Scientist: How does a small helical binder grip a site where aromatic rings, acids and bases lie side by side on strands and loops? The target is a DUF306 domain-containing protein from Gammaproteobacteria, and the minibinder has 71 residues.

Target sequence: MRGLLLLAAIGAALTGCAGDSVKLKQDHSYVVEWIGERPLMDYAHLTVTLGADGRAYGNGGCNHWFAPYTVDGDSLSFGKIGSTRKLCAEALMEQEHRFFQALQGVQRWDISPIEQTRFWPAEGKPIRLWLEEG

Starting binder: GLFDDDFLEMVIDWFKEGNEKNPINFGKYFIRNSDREERREFVREVLEYMEERGIESPIAAKVLSEVLKSL

The two are predicted to dock like this:
Amino acid sequence: MRGLLLLAAIGAALTGCAGDSVKLKQDHSYVVEWIGERPLMDYAHLTVTLGADGRAYGNGGCNHWFAPYTVDGDSLSFGKIGSTRKLCAEALMEQEHRFFQALQGVQRWDISPIEQTRFWPAEGKPIRLWLEEG
Amino acid sequence: GLFDDDFLEMVIDWFKEGNEKNPINFGKYFIRNSDREERREFVREVLEYMEERGIESPIAAKVLSEVLKSL
Repeated sequence: MRGLLLLAAIGAALTGCAGDSVKLKQDHSYVVEWIGERPLMDYAHLTVTLGADGRAYGNGGCNHWFAPYTVDGDSLSFGKIGSTRKLCAEALMEQEHRFFQALQGVQRWDISPIEQTRFWPAEGKPIRLWLEEG
Repeated sequence: GLFDDDFLEMVIDWFKEGNEKNPINFGKYFIRNSDREERREFVREVLEYMEERGIESPIAAKVLSEVLKSL
């Protein structure tokens, strides 16, 4: 006697909606909004550019910075941060130091539901960035 | 100087790679995000670093020329 088991569970998981075009961009400038639990001080301009050659650079608020970086899927890491040696106001220099320390702790990236780029440490709050329109 | 050796070494590594896209992009960033004193010191310190180490690069000449033109 015939046993016809039609298990046609075609679960078409329709992924790839409105978020498909939002990715971590190389050779574009990102502007920092938050470093972990702290927003930037007023008028500070901190940036990250991920060079396609594996070198990142930008503005730390006072100094220009650079570091090697790697990205593989959602994994992201920065090497030793080098920078210029300008002296600025103490509060700005302290924020810059926190930014460099936060960059060195980054282990992954993602995109938030509002399409903000986030660089995550192993534990704690991320660096939050927006693609700079330019 | 204004630039530490780690910074200069990274910039020089760009100049030695034979692909000018990334060094040119950094040059554009730097011109946009620096004052005249920083740009003058960049050219001087990079040239000194290269001379001390016997480094020559057509890419470096191109980037430094663009920074100089921005003064």

Colleague: It has to cover nonpolar surface while giving nearby polar groups suitable partners. All the structures and binding effects here are computed, not measured. Each mutant is compared with the template, meaning the best design so far.

Scientist: Should F26M, in the binder's second helix, be avoided?

Colleague: Yes, predicted binding drops sharply. F26 rests against target Y57, whereas the methionine mutant has no reliable placement on the target. A flexible chain may be a poor substitute for a flat ring beside that tyrosine.

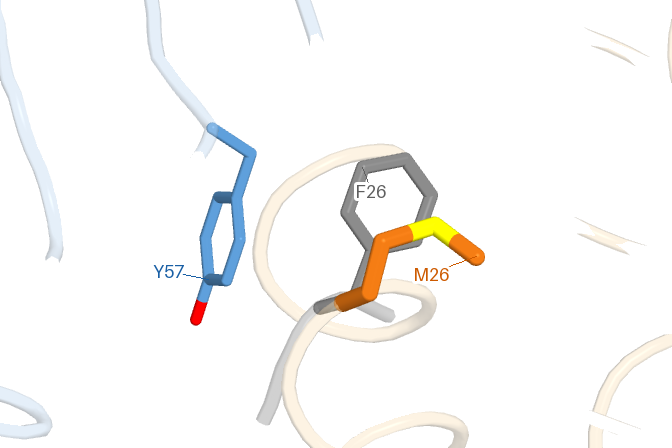
F26M beside target Y57, with the old side chain gray, the new one orange and the target residue blue. Here and below, any dashes link polar atoms that lie close in one sampled model; a bond that most other predictions lack is treated as absent in the text.

Scientist: After W14E, in the first helix, does the binder attach better?

Colleague: No, it is predicted to attach far less well. W14 hydrogen-bonds to target D53 and lies against target R55 and Y57. The mutant's position is uncertain, but losing nonpolar surface and bringing an acid near target D53 could both be costly.

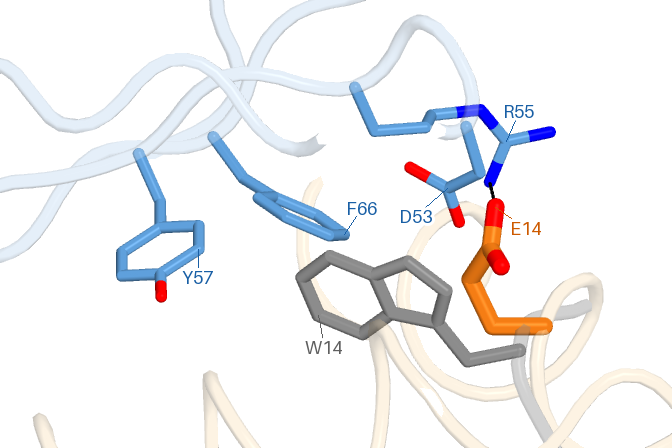
W14E with target D53, R55, Y57 and F66.

Scientist: Would F26V help or hurt the interaction?

Colleague: It is expected to hurt badly. The ring that meets target Y57 is gone, and no trustworthy complex emerges. Valine is nonpolar too, but is probably too short to fill the same space.

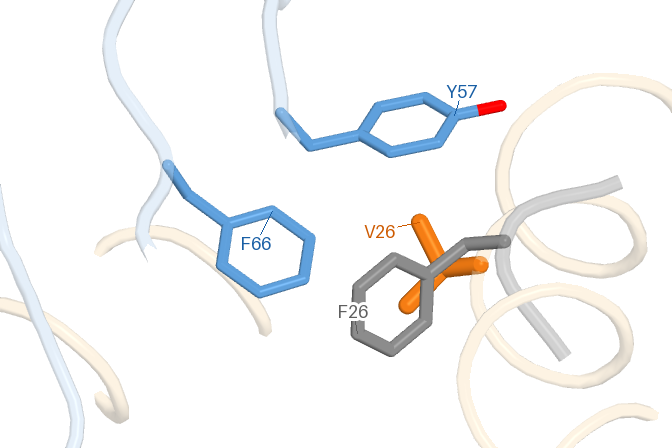
F26V with target Y57 and F66.

Scientist: Tell me plainly whether E38Q, in the third helix, helps or harms binding.

Colleague: It greatly harms predicted binding. E38 hydrogen-bonds to target H64 and forms a salt bridge with target K86; with glutamine, the binder's placement is unclear. Glutamine has nearly the same shape, which points to the negative charge as the important feature.

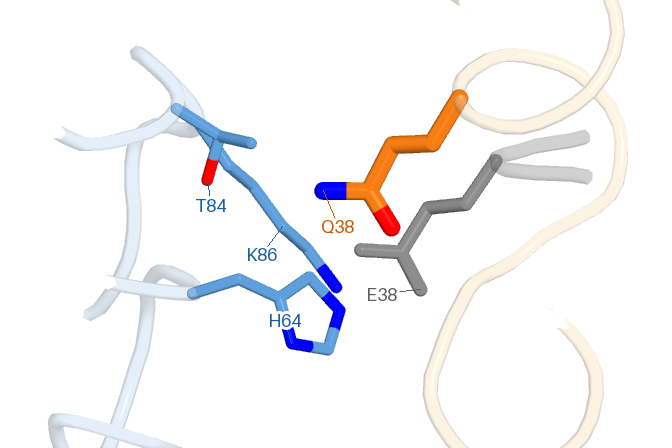
E38Q with target H64, T84 and K86.

Scientist: Where does the loop mutant G18S land relative to the template?

Colleague: Far above it in the predictions, so it becomes the template. Glycine has no stable contact, while serine hydrogen-bonds to target D53. Elsewhere, F7 now meets target G82, V11 meets target F66, and W14 presses against target D53. E17 is no longer close to that like-charged acid, though M10 loses target R55. The gain might come from the new bond or from a less flexible loop.

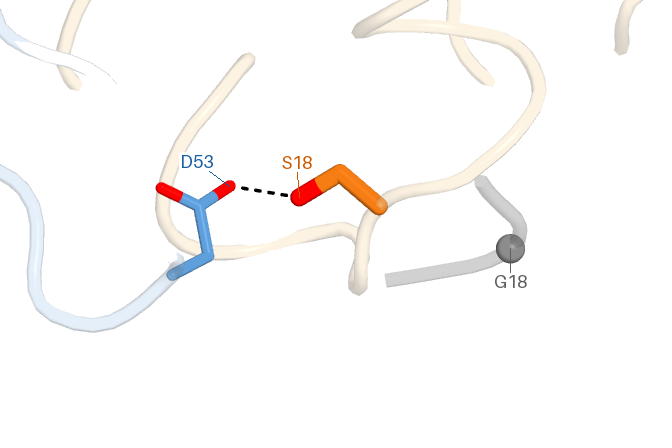
G18S beside target D53, with the old binder overlaid on the new pose.

Scientist: Does the V11D mutant bind more tightly than this template?

Colleague: No, it is modelled to bind far less tightly. This first-helix position trades packing against target F66 for a salt bridge with target R55. Both W14 and S18 lose their hydrogen bonds to target D53, and W14 leaves target Y57. The charge pair apparently cannot repay that disruption.

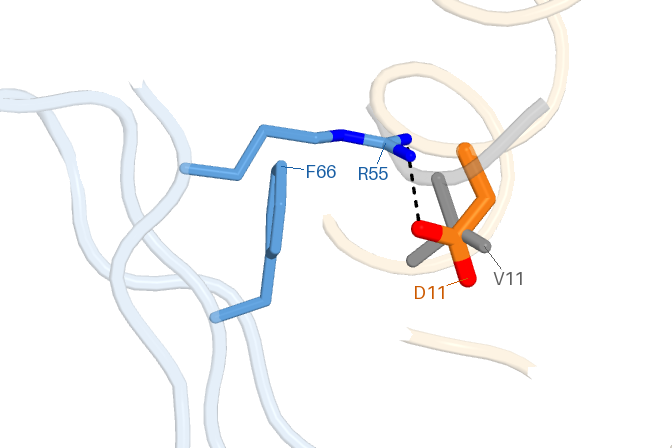
V11D with target R55 and F66.

Scientist: Should L2I, in the binder's opening loop, be avoided?

Colleague: Not necessarily; it is predicted to be neutral, and L2 stays. Isoleucine loses contact with target T84 but keeps target K86 and the backbone hydrogen bond to target R85. That bond needs no particular side chain, which may explain the tolerance.

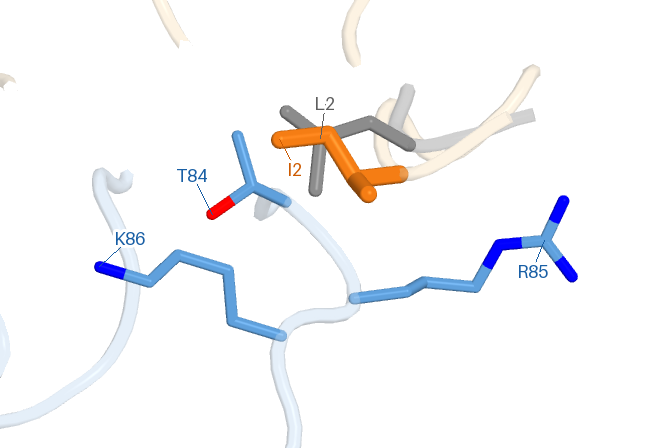
L2I with target T84, R85 and K86.

Scientist: After D4Q, in the same loop, does the binder attach better?

Colleague: No, predicted attachment is about as before, so D4 remains. Either residue lies against target R85, suggesting that this contact does not depend on a negative charge.

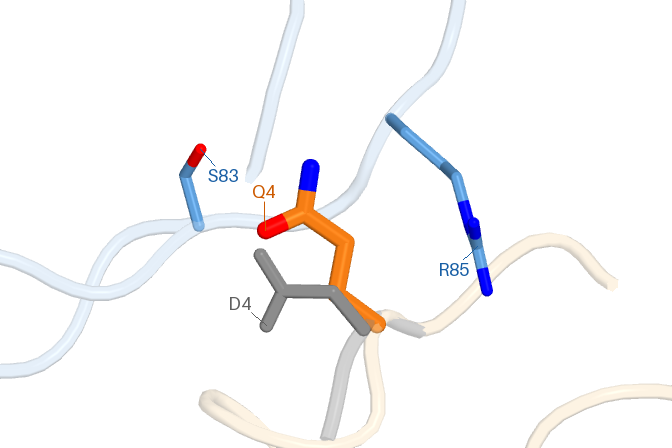
D4Q with target S83 and R85.

Scientist: Would F26E help or hurt?

Colleague: It hurts severely in the model. A charged group replaces the ring against target Y57, and no dependable bound arrangement appears. With methionine and valine also faring poorly, this position seems to need aromatic shape as well as nonpolar character.

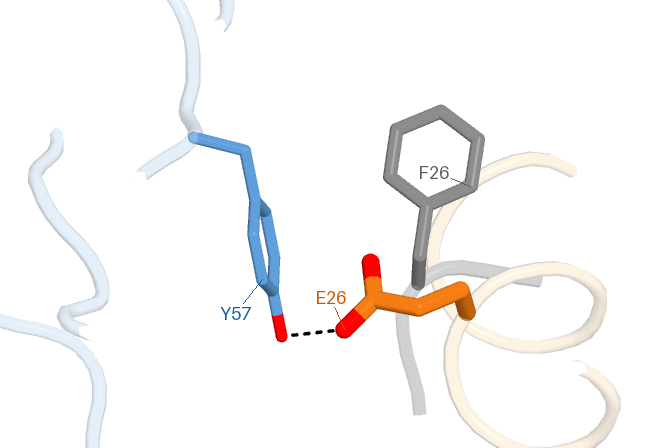
F26E beside target Y57.

Scientist: Tell me whether M10F, in the first helix, helps or harms.

Colleague: It harms predicted binding. Phenylalanine keeps methionine's contact with target F66 and adds target R55, but its neighbors shift. V11 loses target F66, F7 trades target G82 and S83 for target T84, and E17 again approaches target D53. The rigid ring may crowd a patch that methionine can adapt to.

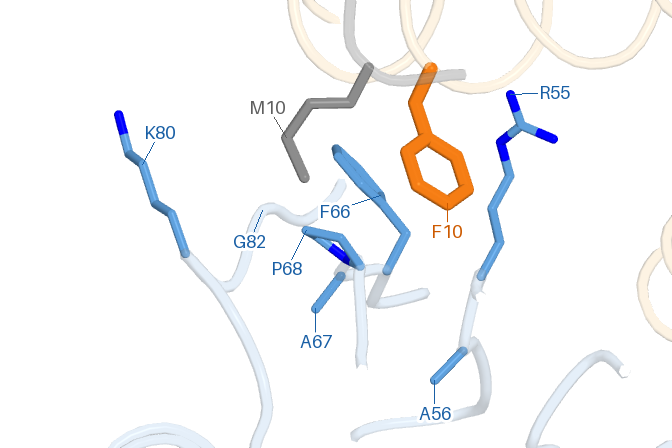
M10F with nearby target residues, including R55, F66 and P68.

Scientist: Where does Y29E, in the second helix, land relative to the template?

Colleague: Far below it, by prediction. Y29 lies across target Y57, G58 and H64, hydrogen-bonding to that histidine and to the backbone of target G58 and N59. Glutamate keeps only target Y57 and adds a hydrogen bond to target T47, while E38 loses its bond to target H64. Tyrosine probably suits this spot by combining a broad ring with a polar tip.

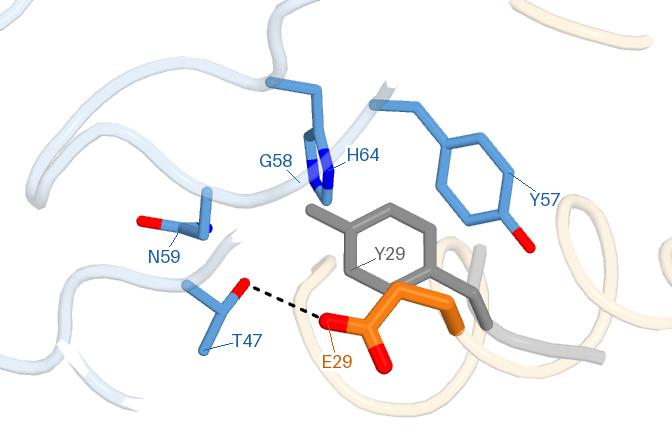
Y29E with target T47, Y57, G58, N59 and H64.

Scientist: Does the neighboring mutation F30E make binding tighter?

Colleague: No, computed binding is much weaker. F30 sits against target H64, and the mutant cannot be placed with confidence. Its contacts are therefore unknown, though losing nonpolar cover for the histidine is a plausible cost.

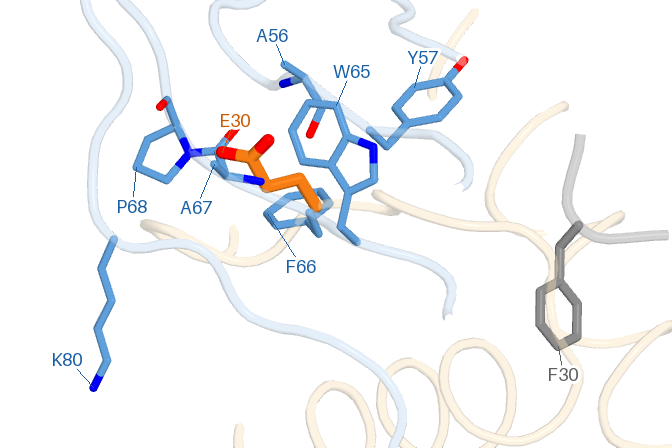
F30E overlaid on the earlier pose, with target residues including Y57, W65 and F66.

Scientist: Should K21S, early in the second helix, be avoided?

Colleague: Not necessarily; the prediction is neutral, and K21 stays. The lysine only grazes target D27 in this template, and serine finds no lasting partner. Contacts elsewhere come and go, but there seems little to lose at this position.

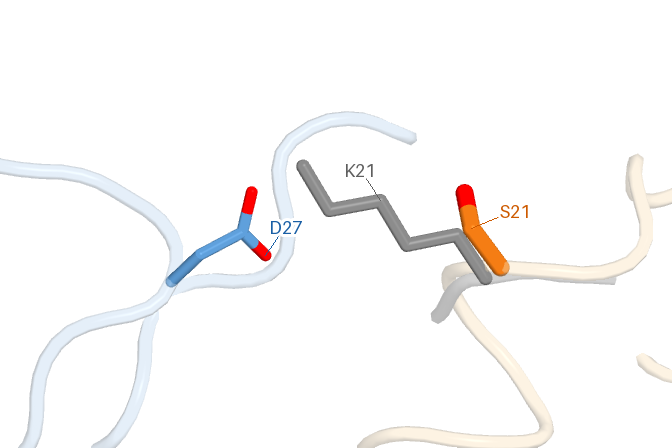
K21S beside target D27.

Scientist: After N22Q, next along that helix, does the binder attach better?

Colleague: Yes, it is predicted to attach better, and Q22 joins S18 in the template. Both amides hydrogen-bond to target D27 and touch target D53, but glutamine also rests against target D27. Its extra methylene likely allows a closer fit with the same polar chemistry.

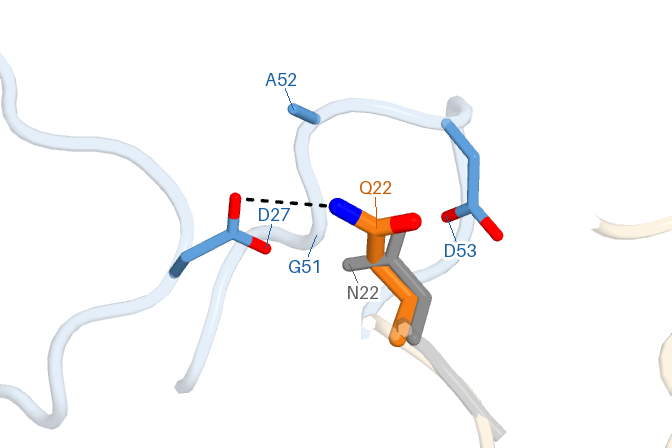
N22Q with target D27, G51, A52 and D53.

Scientist: Would W14M help or hurt the interaction?

Colleague: It helps in the model and is carried forward. Methionine keeps tryptophan's packing against target R55 and F66 while giving up target D53 and Y57. The opening loop also shifts: G1 hydrogen-bonds to target R85, D4 moves from that arginine to target G82 and S83, and L2 loses target K86. Taken with W14E, this suggests that nonpolar packing matters more here than tryptophan's hydrogen bond.

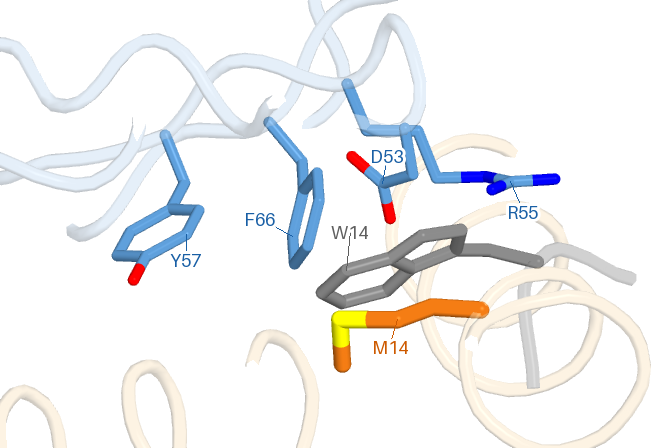
W14M with target D53, R55, Y57 and F66.

Scientist: Tell me plainly whether N25E, in the second helix, helps or harms.

Colleague: Neither, really, according to the prediction, so N25 remains. Asparagine just brushes target D27 and Y57, and glutamate brushes only the tyrosine. The position is probably too peripheral for the charge to matter.

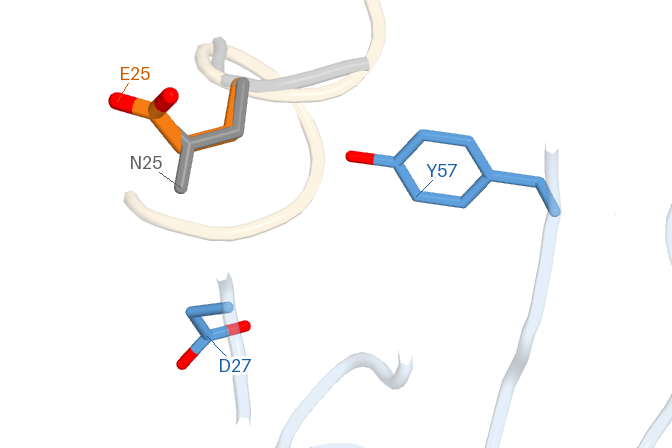
N25E with target D27 and Y57.

Scientist: Where does the D4S mutant land relative to the template?

Colleague: Below it in predicted binding. D4 now nestles against target G82 and S83, with both its backbone and side chain bonded to the latter's backbone. Serine keeps only a side-chain hydrogen bond, and D6 loses its packing against target K80. Since glutamine is tolerated on an earlier template, reach may matter more than charge, though the loop sits differently there.

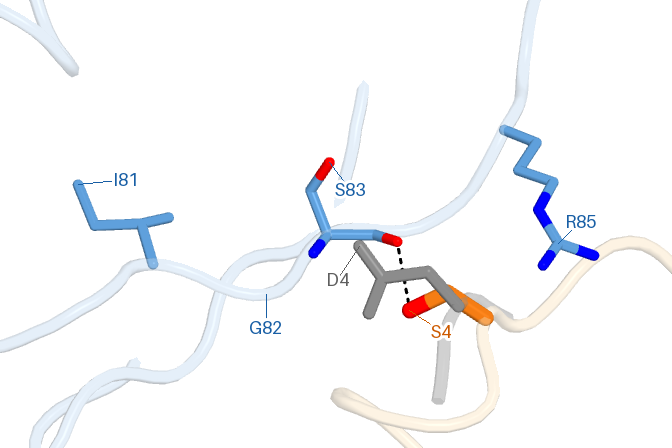
D4S with target I81, G82, S83 and R85.

Scientist: Does the S18A mutant bind more tightly than the template?

Colleague: No, it is expected to bind about as tightly, and S18 stays. Serine hydrogen-bonds to target D53 and R55, while alanine makes no persistent contact, so the contacts do not explain the tie. The benefit of G18S may come mainly from replacing a flexible glycine.

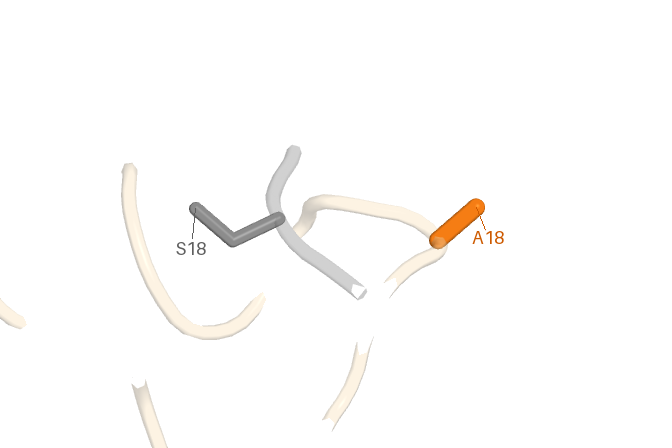
S18A with the old binder overlaid on the new pose and no target residue close enough to show.

Scientist: Which design comes out best overall?

Colleague: The one carrying G18S, N22Q and W14M. It is predicted to bind far better than the starting binder, and its interface is modelled with confidence.

Final binder: GLFDDDFLEMVIDMFKESNEKQPINFGKYFIRNSDREERREFVREVLEYMEERGIESPIAAKVLSEVLKSL

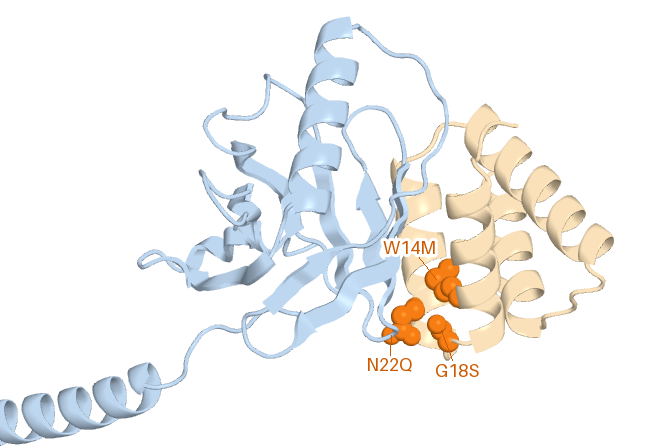
The final complex, with the target pale blue, the binder pale orange and the side chains from W14M, G18S and N22Q as orange spheres.

Scientist: So what does this target want from a binder?

Colleague: The predictions favor an aromatic face on the second helix: F26 against target Y57, F30 against target H64, and Y29 bonding to that histidine and the nearby backbone. They also favor an acid at binder position 38, paired with target K86.

Around target F66, they favor nonpolar side chains, with valine at binder position 11 and flexible methionines rather than large rings at 10 and 14. F7 shares that patch, though no mutation tests it. At the edges, the preferred arrangement has Q22 reaching target D27, serine or alanine at binder position 18, and L2 and D4 bonded to the backbone of target R85 and S83, respectively.

Binder positions 2, 21 and 25 tolerate the mutations tried. The predictions argue against removing the F26 ring, neutralizing E38, shortening D4 to serine, or putting acids at binder positions 11, 14, 26, 29 and 30, even where a new salt bridge or hydrogen bond can form.